The target was a helix-turn-helix domain from Faecalicoccus pleomorphus, possibly part of a larger protein. Its site comprised several helices and their connecting loops, and the binder was an antibody Fv.

Target sequence: MLLNIDKKETGKQIRRIMDEKGYTCKDIQNYLSLSCVQTVYRWLDGTNLPTLDNLYALSKLMGKPLDAFVVGVYAPDYPSIHIKEKQIQFYYA

Starting design: VH: QVHLVQSGAEVKEPGSSVTVSCKASGGTLSNYTISWVRQAPGQGLEWMGGIVPILGTTTSAQRFQGRVTFTADESTTTVYMDLSSLRSDDTAVYYCARSRGILIEGIPTNLFTILRSWGQGTLVTVSS VL: EIVMTQSPATLSLSSGERATLSCRASRSIEFELAWYQQKPGQAPRLLIYDALLRATGFSARFAGSGSGTEFTLTISSLQSEDSAIYYCQQYHDSEGLTFGQGTKVEIK

Predicted complex (target, then binder):
């Protein structure tokens, strides 16, 4: 099963962190040296994803790890036993 | 979320001065830019200027130069606006607003931008 | 200084109608425009920023558009709670912020 990135939710996360830091689209454009500000708008509305280089730059600008921006779409392939074992360890520790 | 709490309403005599405080709770003001905006009764919004507490930089709109001072207490999350030589047309509600975060590296950007979080306002009445 | 001009001064409409508010800048401000909503006795509240981005807590009925010198705020189906004064504001000028004079929206 293929894992995909949810463009809409990823755009919302970028927007949330941008708003938390009090940045504008022009701030992001200037820091990343983007040729036009519309590139940022397309990330925020979920039309496009940033490239990996742009995500790295956003991570540095905003002081957040890369996975704070990216939202995945998962099929539930992971066994719940791994989560249960970790919970039991913390619960009885 | 940050909440901006301003000092209470004041009644002042012409020629006197007023100081309005603006304190953040649930956040900080020190590394953000802070603007002051006033609104006379029944009138629109007028930007007065602001402060960047971490840099100590202030800017005053030309209309208020020589009369307004912005300061910050670095030990608290409080900023102050002092307006001197009060006149009756200074009667207004005075707002503080938190604007942008300070960028860590050299991006050429304006210091004062979007007014994202506003204080509740402080009515200053200058009696005739 | 960048002068912001809003029109109309007052917009009286029936509930459910489409409201269109205009804001013009005296020179290009690119996309660096915010809209604020202010209800009586309250502080202004950020509604739209960067010309197009709706702030958290506002219905999709509110939409911003425009760039350069001409900007529009649209309320697609006017509700009674939308009765307020709306201000536009530029933040393009490094010398300071300026506001439009406001558009009052009221329900007949």
């Amino acid at each position: 099963m293929l894992l995909n990135i949810d463009k809409k939710e990823t755009g919302k996360q970028i927007r949330r962190i941008m708003d938390e830091k009090g940045y504008t689209c022009k701030d992001i454009q200037n820091y990343l040296s983007l040729s036009c500000v519309q590139t940022v708008y397309r990330w925020l509305d979920g039309t496009n994803l940033p490239t990996l280089d742009n995500l790295y730059a956003l991570s540095k600008l905003m002081g957040k790890p890369l996975d704070a921006f990216v939202v995945g779409v998962y099929a539930p392939d992971y066994p719940s036993i791994h989560i249960k074992e970790k919970q039991i360890q913390f619960y009885y520790a | 979320q940050v909440h901006l709490v301003q000092s209470g309403a004041e009644v002042k005599e012409p020629g006197s001065s007023v100081t309005v405080s603006c304190k953040a709770s649930g956040g900080t003001l020190s590394n953000y830019t802070i603007s002051w905006v006033r609104q006379a009764p029944g009138q629109g919004l007028e930007w007065m200027g602001g402060i960047v507490p971490i840099l100590g930089t202030t800017t005053s709109a030309q209309r208020f130069q020589g009369r307004v001072t912005f300061t910050a207490d670095e030990s608290t999350t409080t900023v102050y606006m002092d307006l001197s030589s009060l006149r009756s047309d200074d009667t207004a509600v005075y707002y503080c607003a938190r604007s942008r975060g300070i960028l860590i590296e050299g991006i050429p950007t304006n210091l004062f931008t979007i007014l994202r979080s506003w204080g509740q306002g402080t009515l200053v009445t200058v009696s005739s | 200084e960048i002068v912001m001009t809003q029109s109309p001064a007052t917009l009286s409409l029936s509930s459910g109608e489409r409201a269109t508010l205009s804001c013009r800048a005296s020179r290009s401000i690119e996309f660096e425009l915010a809209w604020y909503q202010q209800k009586p006795g309250q502080a202004p509240r950020l509604l739209i920023y960067d010309a197009l981005l709706r702030a958290t807590g506002f219905s999709a009925r509110f939409a911003g558009s425009g760039s350069g010198t001409e900007f529009t705020l649209t309320i697609s189906s006017l509700q009674s709670e939308d009765s307020a004064i709306y201000y536009c504001q530029q933040y393009h000028d490094s010398e300071g912020l300026t506001f439009g004079q406001g558009t009052k929206v009221e329900i007949k």

All structures and binding effects described here are predictions, not measurements. Binder residues are marked HC (heavy chain) or LC (light chain) and numbered sequentially along each chain; unmarked residues belong to the target. Initially, HC CDR3 lay along the Lys21 to Thr24 turn, LC CDR1 met Lys26 and Val37, and LC CDR2 covered Arg15 and Tyr41. Each step modified the best design so far, called the parent.

The first step changed LC phenylalanine 31 to leucine, replacing a CDR1 ring that rested against Val37, Gln38 and Tyr41. The variant scored below the parent. Leucine kept only the Tyr41 contact, probably because it was too small to span this patch.

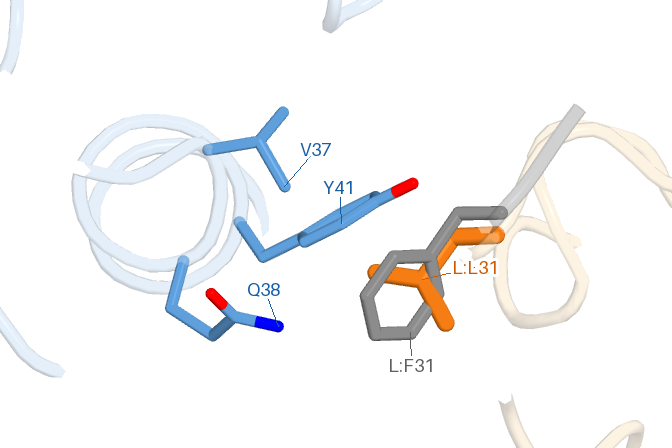
LC phenylalanine 31 to leucine near Val37, Gln38 and Tyr41, with the old side chain gray, the new one orange and target residues blue. Here and below, any dashes link polar atoms that lie close in one sampled model; the text follows the consensus of the predictions, so the two can differ.

Step 2 combined HC tyrosine 32 to leucine with HC isoleucine 104 to asparagine. The CDR1 tyrosine hydrogen-bonded to the Glu20 backbone, while the CDR3 isoleucine had no stable contact. The pair was predicted to be damaging. HC Asn104 bonded to the Leu61 backbone, but HC Leu32 lost touch with the target, which may have outweighed that gain.

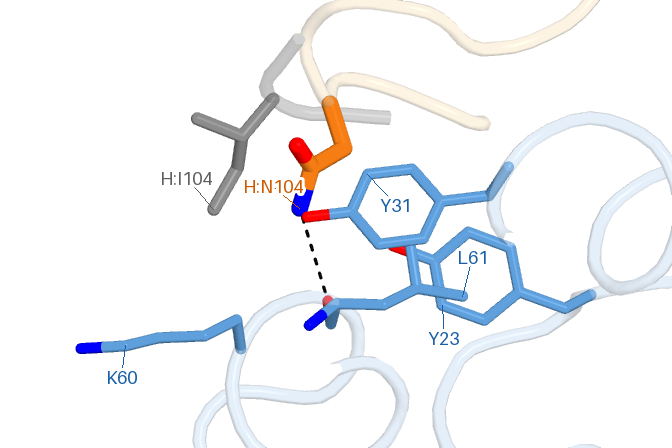
HC isoleucine 104 to asparagine, with Tyr23, Tyr31, Lys60 and Leu61.

Step 3 changed HC threonine 33 to valine, at a CDR1 position without lasting contacts, and LC phenylalanine 31 to methionine, at the Val37 patch. The result scored far below the parent. No reliable complex was modelled, so the cause remained unclear.

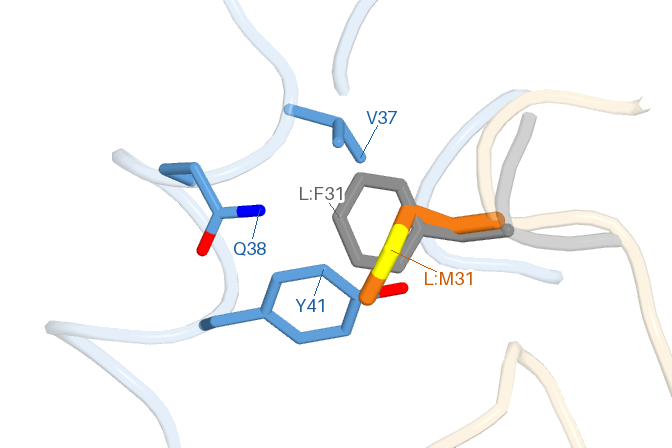
LC phenylalanine 31 to methionine, with Val37, Gln38 and Tyr41.

In step 4, HC threonine 109 to isoleucine accompanied LC alanine 55 to threonine. The former residue, in CDR3, grazed Asp27 and Asn30; the latter, in CDR2, grazed Arg15. Together the substitutions scored below the parent. HC Ile109 settled against Asn30, LC Thr55 stayed marginal and LC Phe31 lost Gln38, shifts that offered no clear explanation.

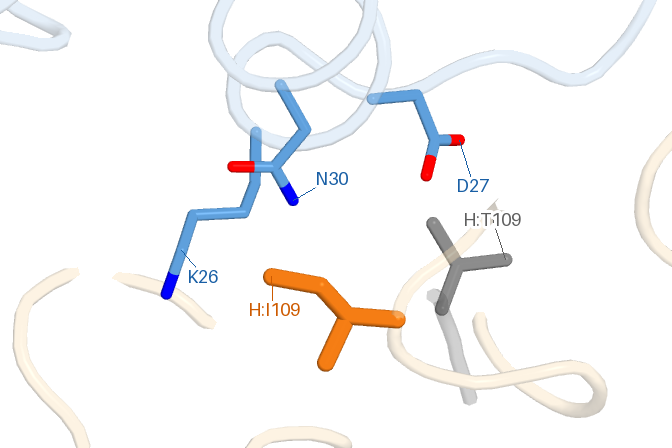
HC threonine 109 to isoleucine, with Lys26, Asp27 and Asn30.

Step 5 paired HC glycine 101 to lysine with LC alanine 55 to aspartate. The CDR3 glycine formed a main-chain hydrogen bond with Lys21, and the alanine lay at the edge of Arg15. This was predicted to be severely damaging, and the binder could not be placed with confidence. A side chain may have obstructed the close backbone approach, although the aspartate could also have contributed.

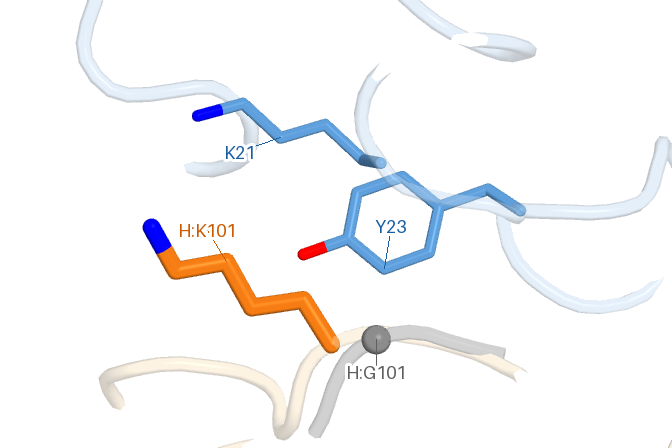
HC glycine 101 to lysine, with Lys21 and Tyr23.

Step 6 introduced HC arginine 116 to lysine and LC histidine 92 to proline, both in CDR3 loops. The arginine formed a salt bridge with Asp19, lay against Gly22 and bonded to the Tyr23 backbone; the histidine brushed Lys26. The variant scored far below the parent. HC Lys116 touched only Asp19, without the salt bridge, and LC Pro92 made no stable contact. Lysine probably could not replace the branched guanidinium group, though proline may also have distorted its loop.

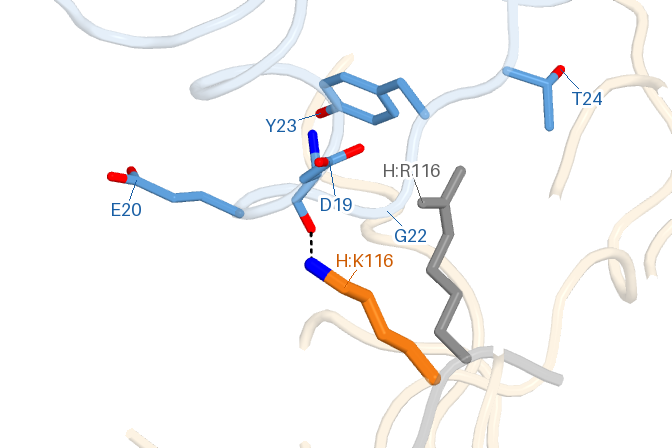
HC arginine 116 to lysine, with Asp19, Glu20, Gly22, Tyr23 and Thr24.

Step 7 changed HC isoleucine 104 to threonine, where there was no lasting contact, and LC phenylalanine 31 to tryptophan, beside Val37, Gln38 and Tyr41. The pair was predicted to be advantageous and became the parent. HC Thr104 hydrogen-bonded through its backbone to Tyr23, bonded to the Leu61 backbone and met Gly63. LC Trp31 covered Lys26, Gln29 and Val37. Nearby, HC Ile102 and HC Glu105 gained Tyr23 and Lys60, respectively, while HC Ile107 left Tyr31. Both a better-seated loop and a broader ring plausibly helped, but their effects were not separated.

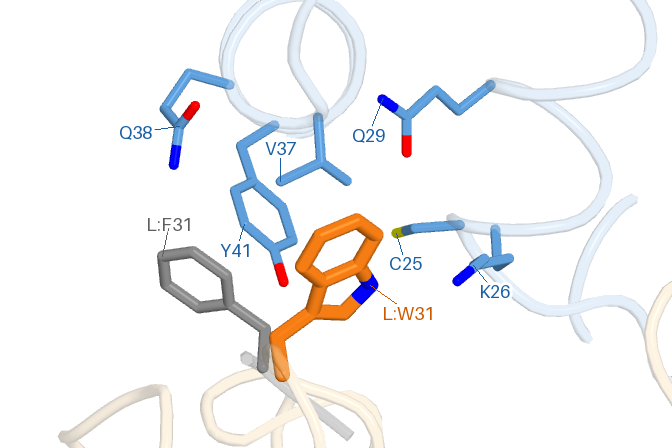
LC phenylalanine 31 to tryptophan, with Lys26, Gln29, Val37, Gln38 and Tyr41.

Step 8 changed LC alanine 55 to leucine, enlarging a residue that scarcely reached Arg15. It scored below the new parent. Leucine contacted Asp19, but HC Thr104 lost hydrogen bonds to Tyr23 and Leu61, suggesting that the added bulk shifted the binder.

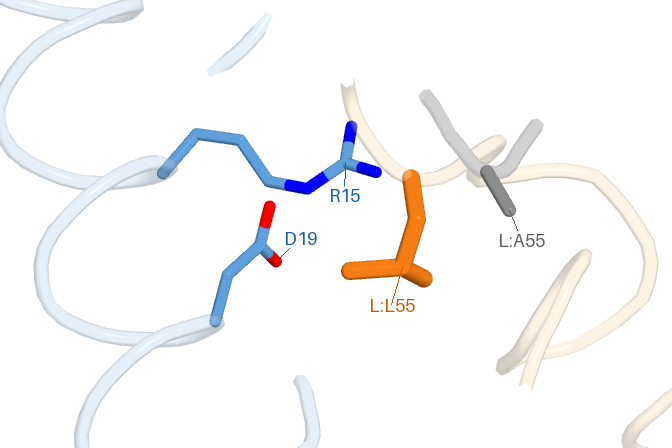
LC alanine 55 to leucine, with Arg15 and Asp19.

In step 9, LC leucine 52 to tyrosine replaced a CDR2 side chain resting on Tyr41. The substitution was predicted to be severely damaging. The new ring found no stable partner, perhaps fitting poorly beside Tyr41, and the same HC Thr104 bonds disappeared.

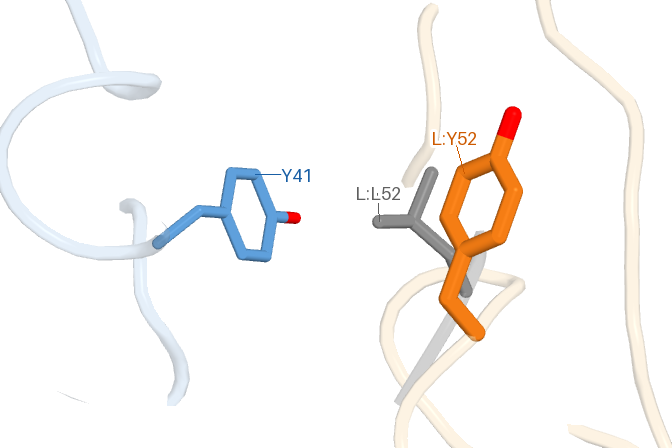
LC leucine 52 to tyrosine, with Tyr41.

Step 10 altered that Tyr41 contact with LC leucine 52 to isoleucine. This variant scored below the parent. Isoleucine retained Tyr41, yet the HC Thr104 bonds were again lost, and HC Leu103 left Asp27. Shape appeared to matter here as well as hydrophobicity.

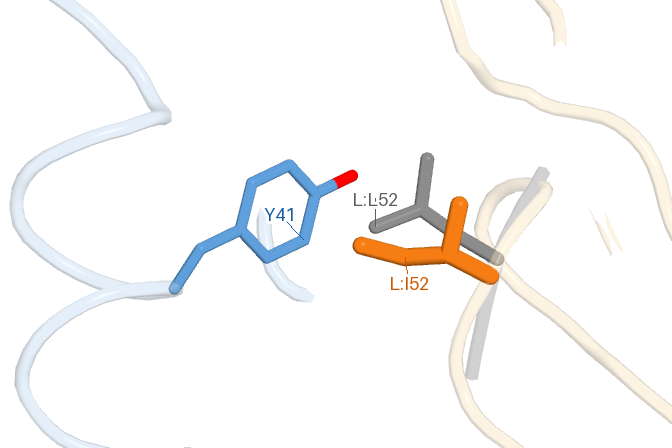
LC leucine 52 to isoleucine, with Tyr41.

Step 11 changed HC tyrosine 32 to valine, removing the residue bonded to the Glu20 backbone. The design fell far below the parent, with no dependable binding geometry. As with leucine earlier, an aliphatic side chain was probably a poor stand-in for the ring.

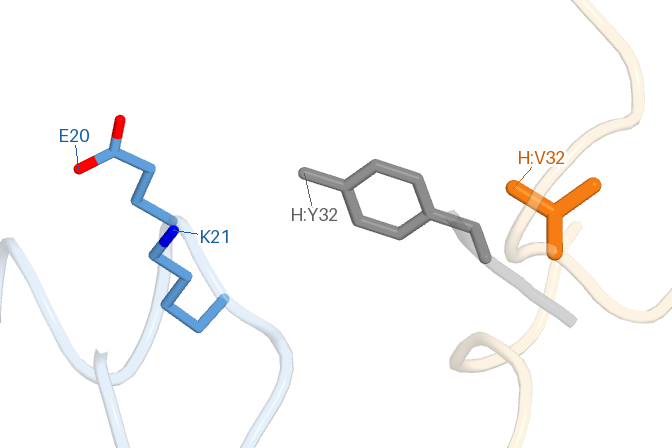
HC tyrosine 32 to valine, with Glu20 and Lys21.

Step 12, LC leucine 53 to phenylalanine, replaced a CDR2 residue nestled against Tyr41 and Leu44. The change was predicted to be severely damaging, and no credible complex emerged. The rigid ring may have been too large for this space.

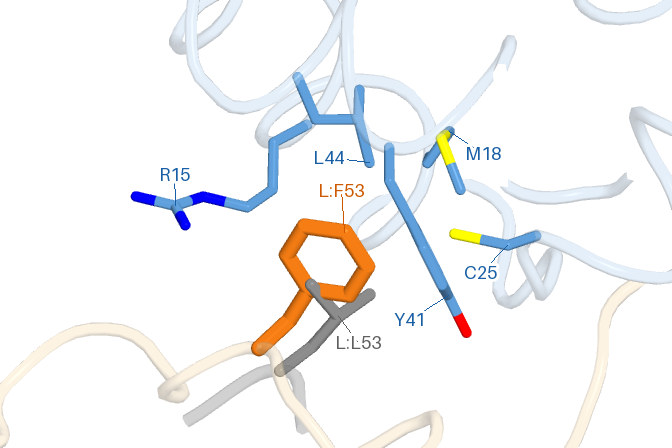
LC leucine 53 to phenylalanine, with Arg15, Met18, Cys25, Tyr41 and Leu44.

Step 13 changed HC threonine 104 to lysine at the contact with Tyr23, Leu61 and Gly63. It scored below the parent. Lysine held none of these, and HC Glu105 lost Tyr31 and Lys60. A long, positive side chain near Lys60 probably seated the loop less well.

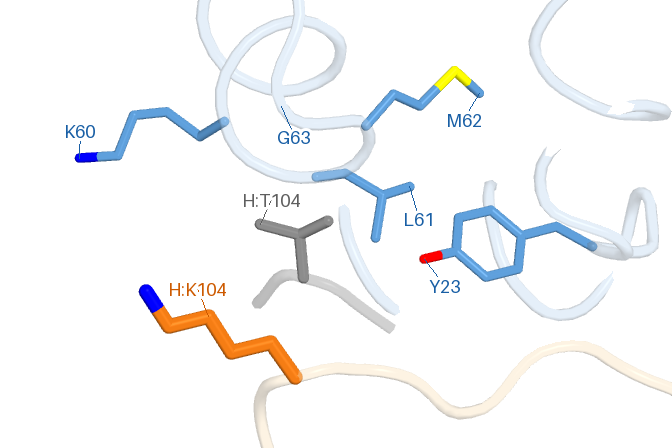
HC threonine 104 to lysine, with Tyr23, Lys60, Leu61, Met62 and Gly63.

Step 14 combined HC glutamate 105 to asparagine with LC aspartate 50 to glutamate. The CDR3 glutamate touched Tyr31 and Lys60, while the CDR2 aspartate hydrogen-bonded to the Cys25 backbone and to Tyr41. The pair scored far below the parent. HC Asn105 kept only Tyr31, and LC Glu50 added contacts but lost the Cys25 bond. The longer acid may have overshot that backbone, although the charge removed near Lys60 could also have mattered.

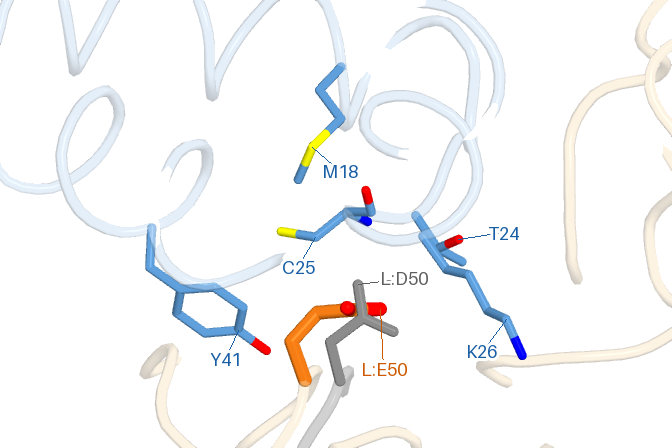
LC aspartate 50 to glutamate, with Met18, Thr24, Cys25, Lys26 and Tyr41.

Step 15, HC glycine 106 to alanine, added a methyl group to a CDR3 position that skimmed Tyr31. Its predicted effect was severely damaging. Alanine likewise made little contact, but HC Ile102 and HC Thr104 lost their bonds to Tyr23. The loop may have depended on a conformation favored by glycine.

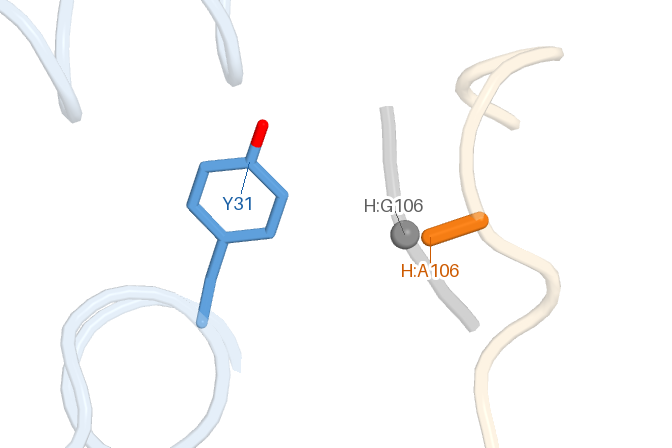
HC glycine 106 to alanine, with Tyr31.

Step 16 joined HC glycine 101 to tyrosine with HC threonine 109 to lysine. The glycine bonded to the Lys21 backbone, and the threonine lightly touched Lys26, Asp27 and Asn30. The variant scored far below the parent and could not be positioned reliably. Crowding at HC position 101 was again plausible, as was repulsion between the new lysine and Lys26.

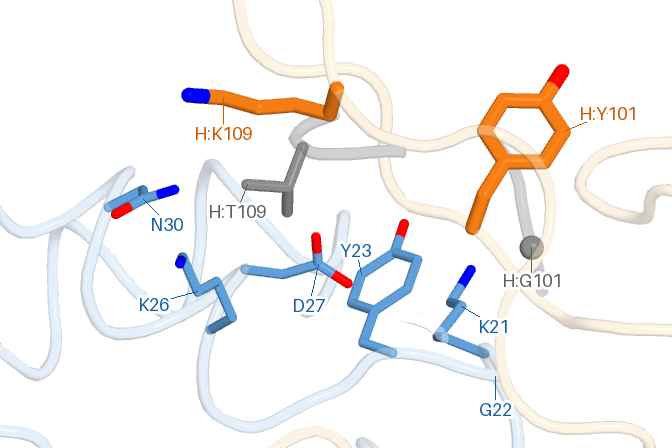
HC glycine 101 to tyrosine and HC threonine 109 to lysine, laid onto the parent's pose, with Lys21, Gly22, Tyr23, Lys26, Asp27 and Asn30.

Step 17 changed HC tyrosine 32 to phenylalanine at the contact with the Glu20 backbone. The variant scored above the parent and replaced it. Phenylalanine gave up the hydrogen bond and lay against Lys21 and Gly22. Taken with the leucine and valine results, this suggested that the flat ring mattered and its hydroxyl was dispensable.

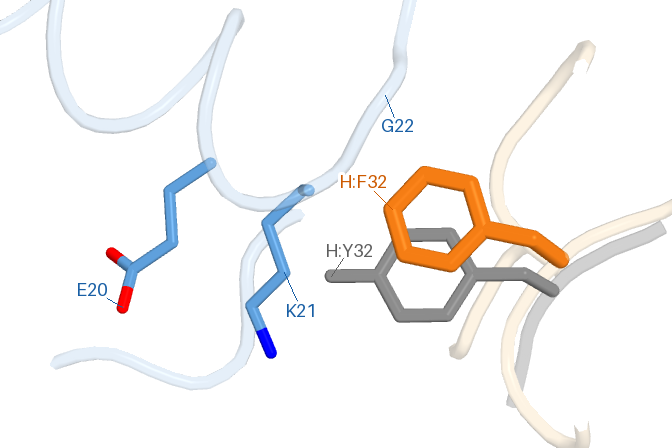
HC tyrosine 32 to phenylalanine, with Glu20, Lys21 and Gly22.

In step 18, LC tyrosine 49 to arginine replaced a framework residue that hydrogen-bonded to Arg15 and Asp19 and lay across both and Met18. The substitution was predicted to be damaging. Arginine gained a salt bridge with Asp19 and a bond to the Tyr23 backbone, but brought positive charge close to Arg15. Repulsion and lost ring packing probably outweighed the gains.

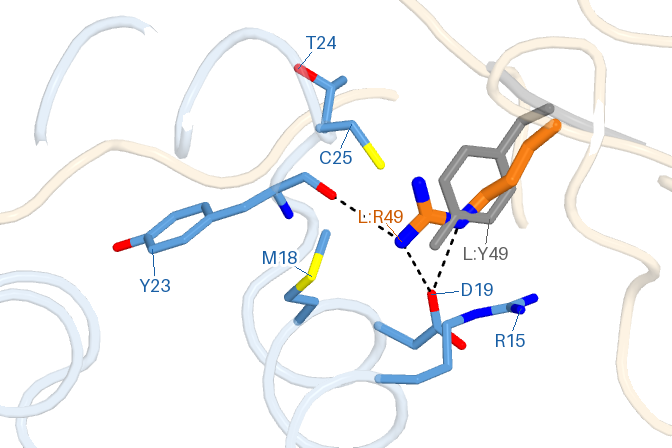
LC tyrosine 49 to arginine, with Arg15, Met18, Asp19 and Tyr23.

The best design was that of step 17, carrying HC Phe32, HC Thr104 and LC Trp31. It scored far above the starting design, and its interface was modelled with confidence.

Final design: VH: QVHLVQSGAEVKEPGSSVTVSCKASGGTLSNFTISWVRQAPGQGLEWMGGIVPILGTTTSAQRFQGRVTFTADESTTTVYMDLSSLRSDDTAVYYCARSRGILTEGIPTNLFTILRSWGQGTLVTVSS VL: EIVMTQSPATLSLSSGERATLSCRASRSIEWELAWYQQKPGQAPRLLIYDALLRATGFSARFAGSGSGTEFTLTISSLQSEDSAIYYCQQYHDSEGLTFGQGTKVEIK

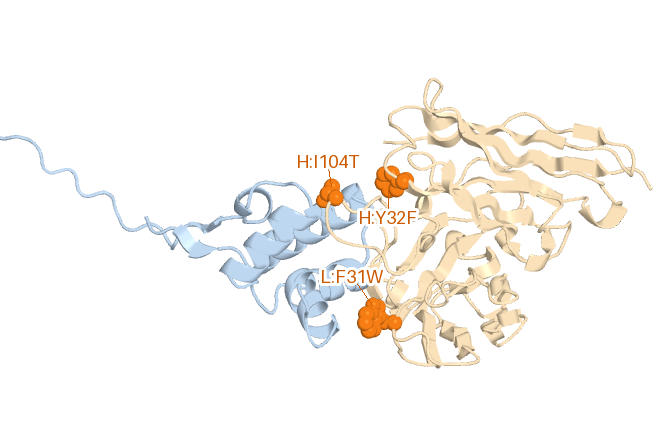
The final complex, with the target pale blue, the binder pale orange and side chains that differ from the start as orange spheres.

Overall, the predictions favored a binder that followed the Lys21 to Thr24 turn closely, with phenylalanine at HC 32, glycines at HC 101 and 106, and a small polar threonine at HC 104 reaching Tyr23 and Leu61. Complementary charges flanked this contact: HC Arg116 met Asp19, HC Arg100 met Asp27, and LC Glu30 and LC Glu32 met Lys26, though only the first of these residues was varied. On the light chain, the preferred design placed a broad ring at LC 31 over Val37, tyrosine at LC 49 across Arg15 and Asp19, a short acid at LC 50 against the Cys25 backbone, and leucines at LC 52 and 53 against Tyr41 and Leu44. The predictions argued against added bulk in LC CDR2, side chains at the two glycines, aliphatic replacements for the rings, and positive charge beside Arg15 or Lys60.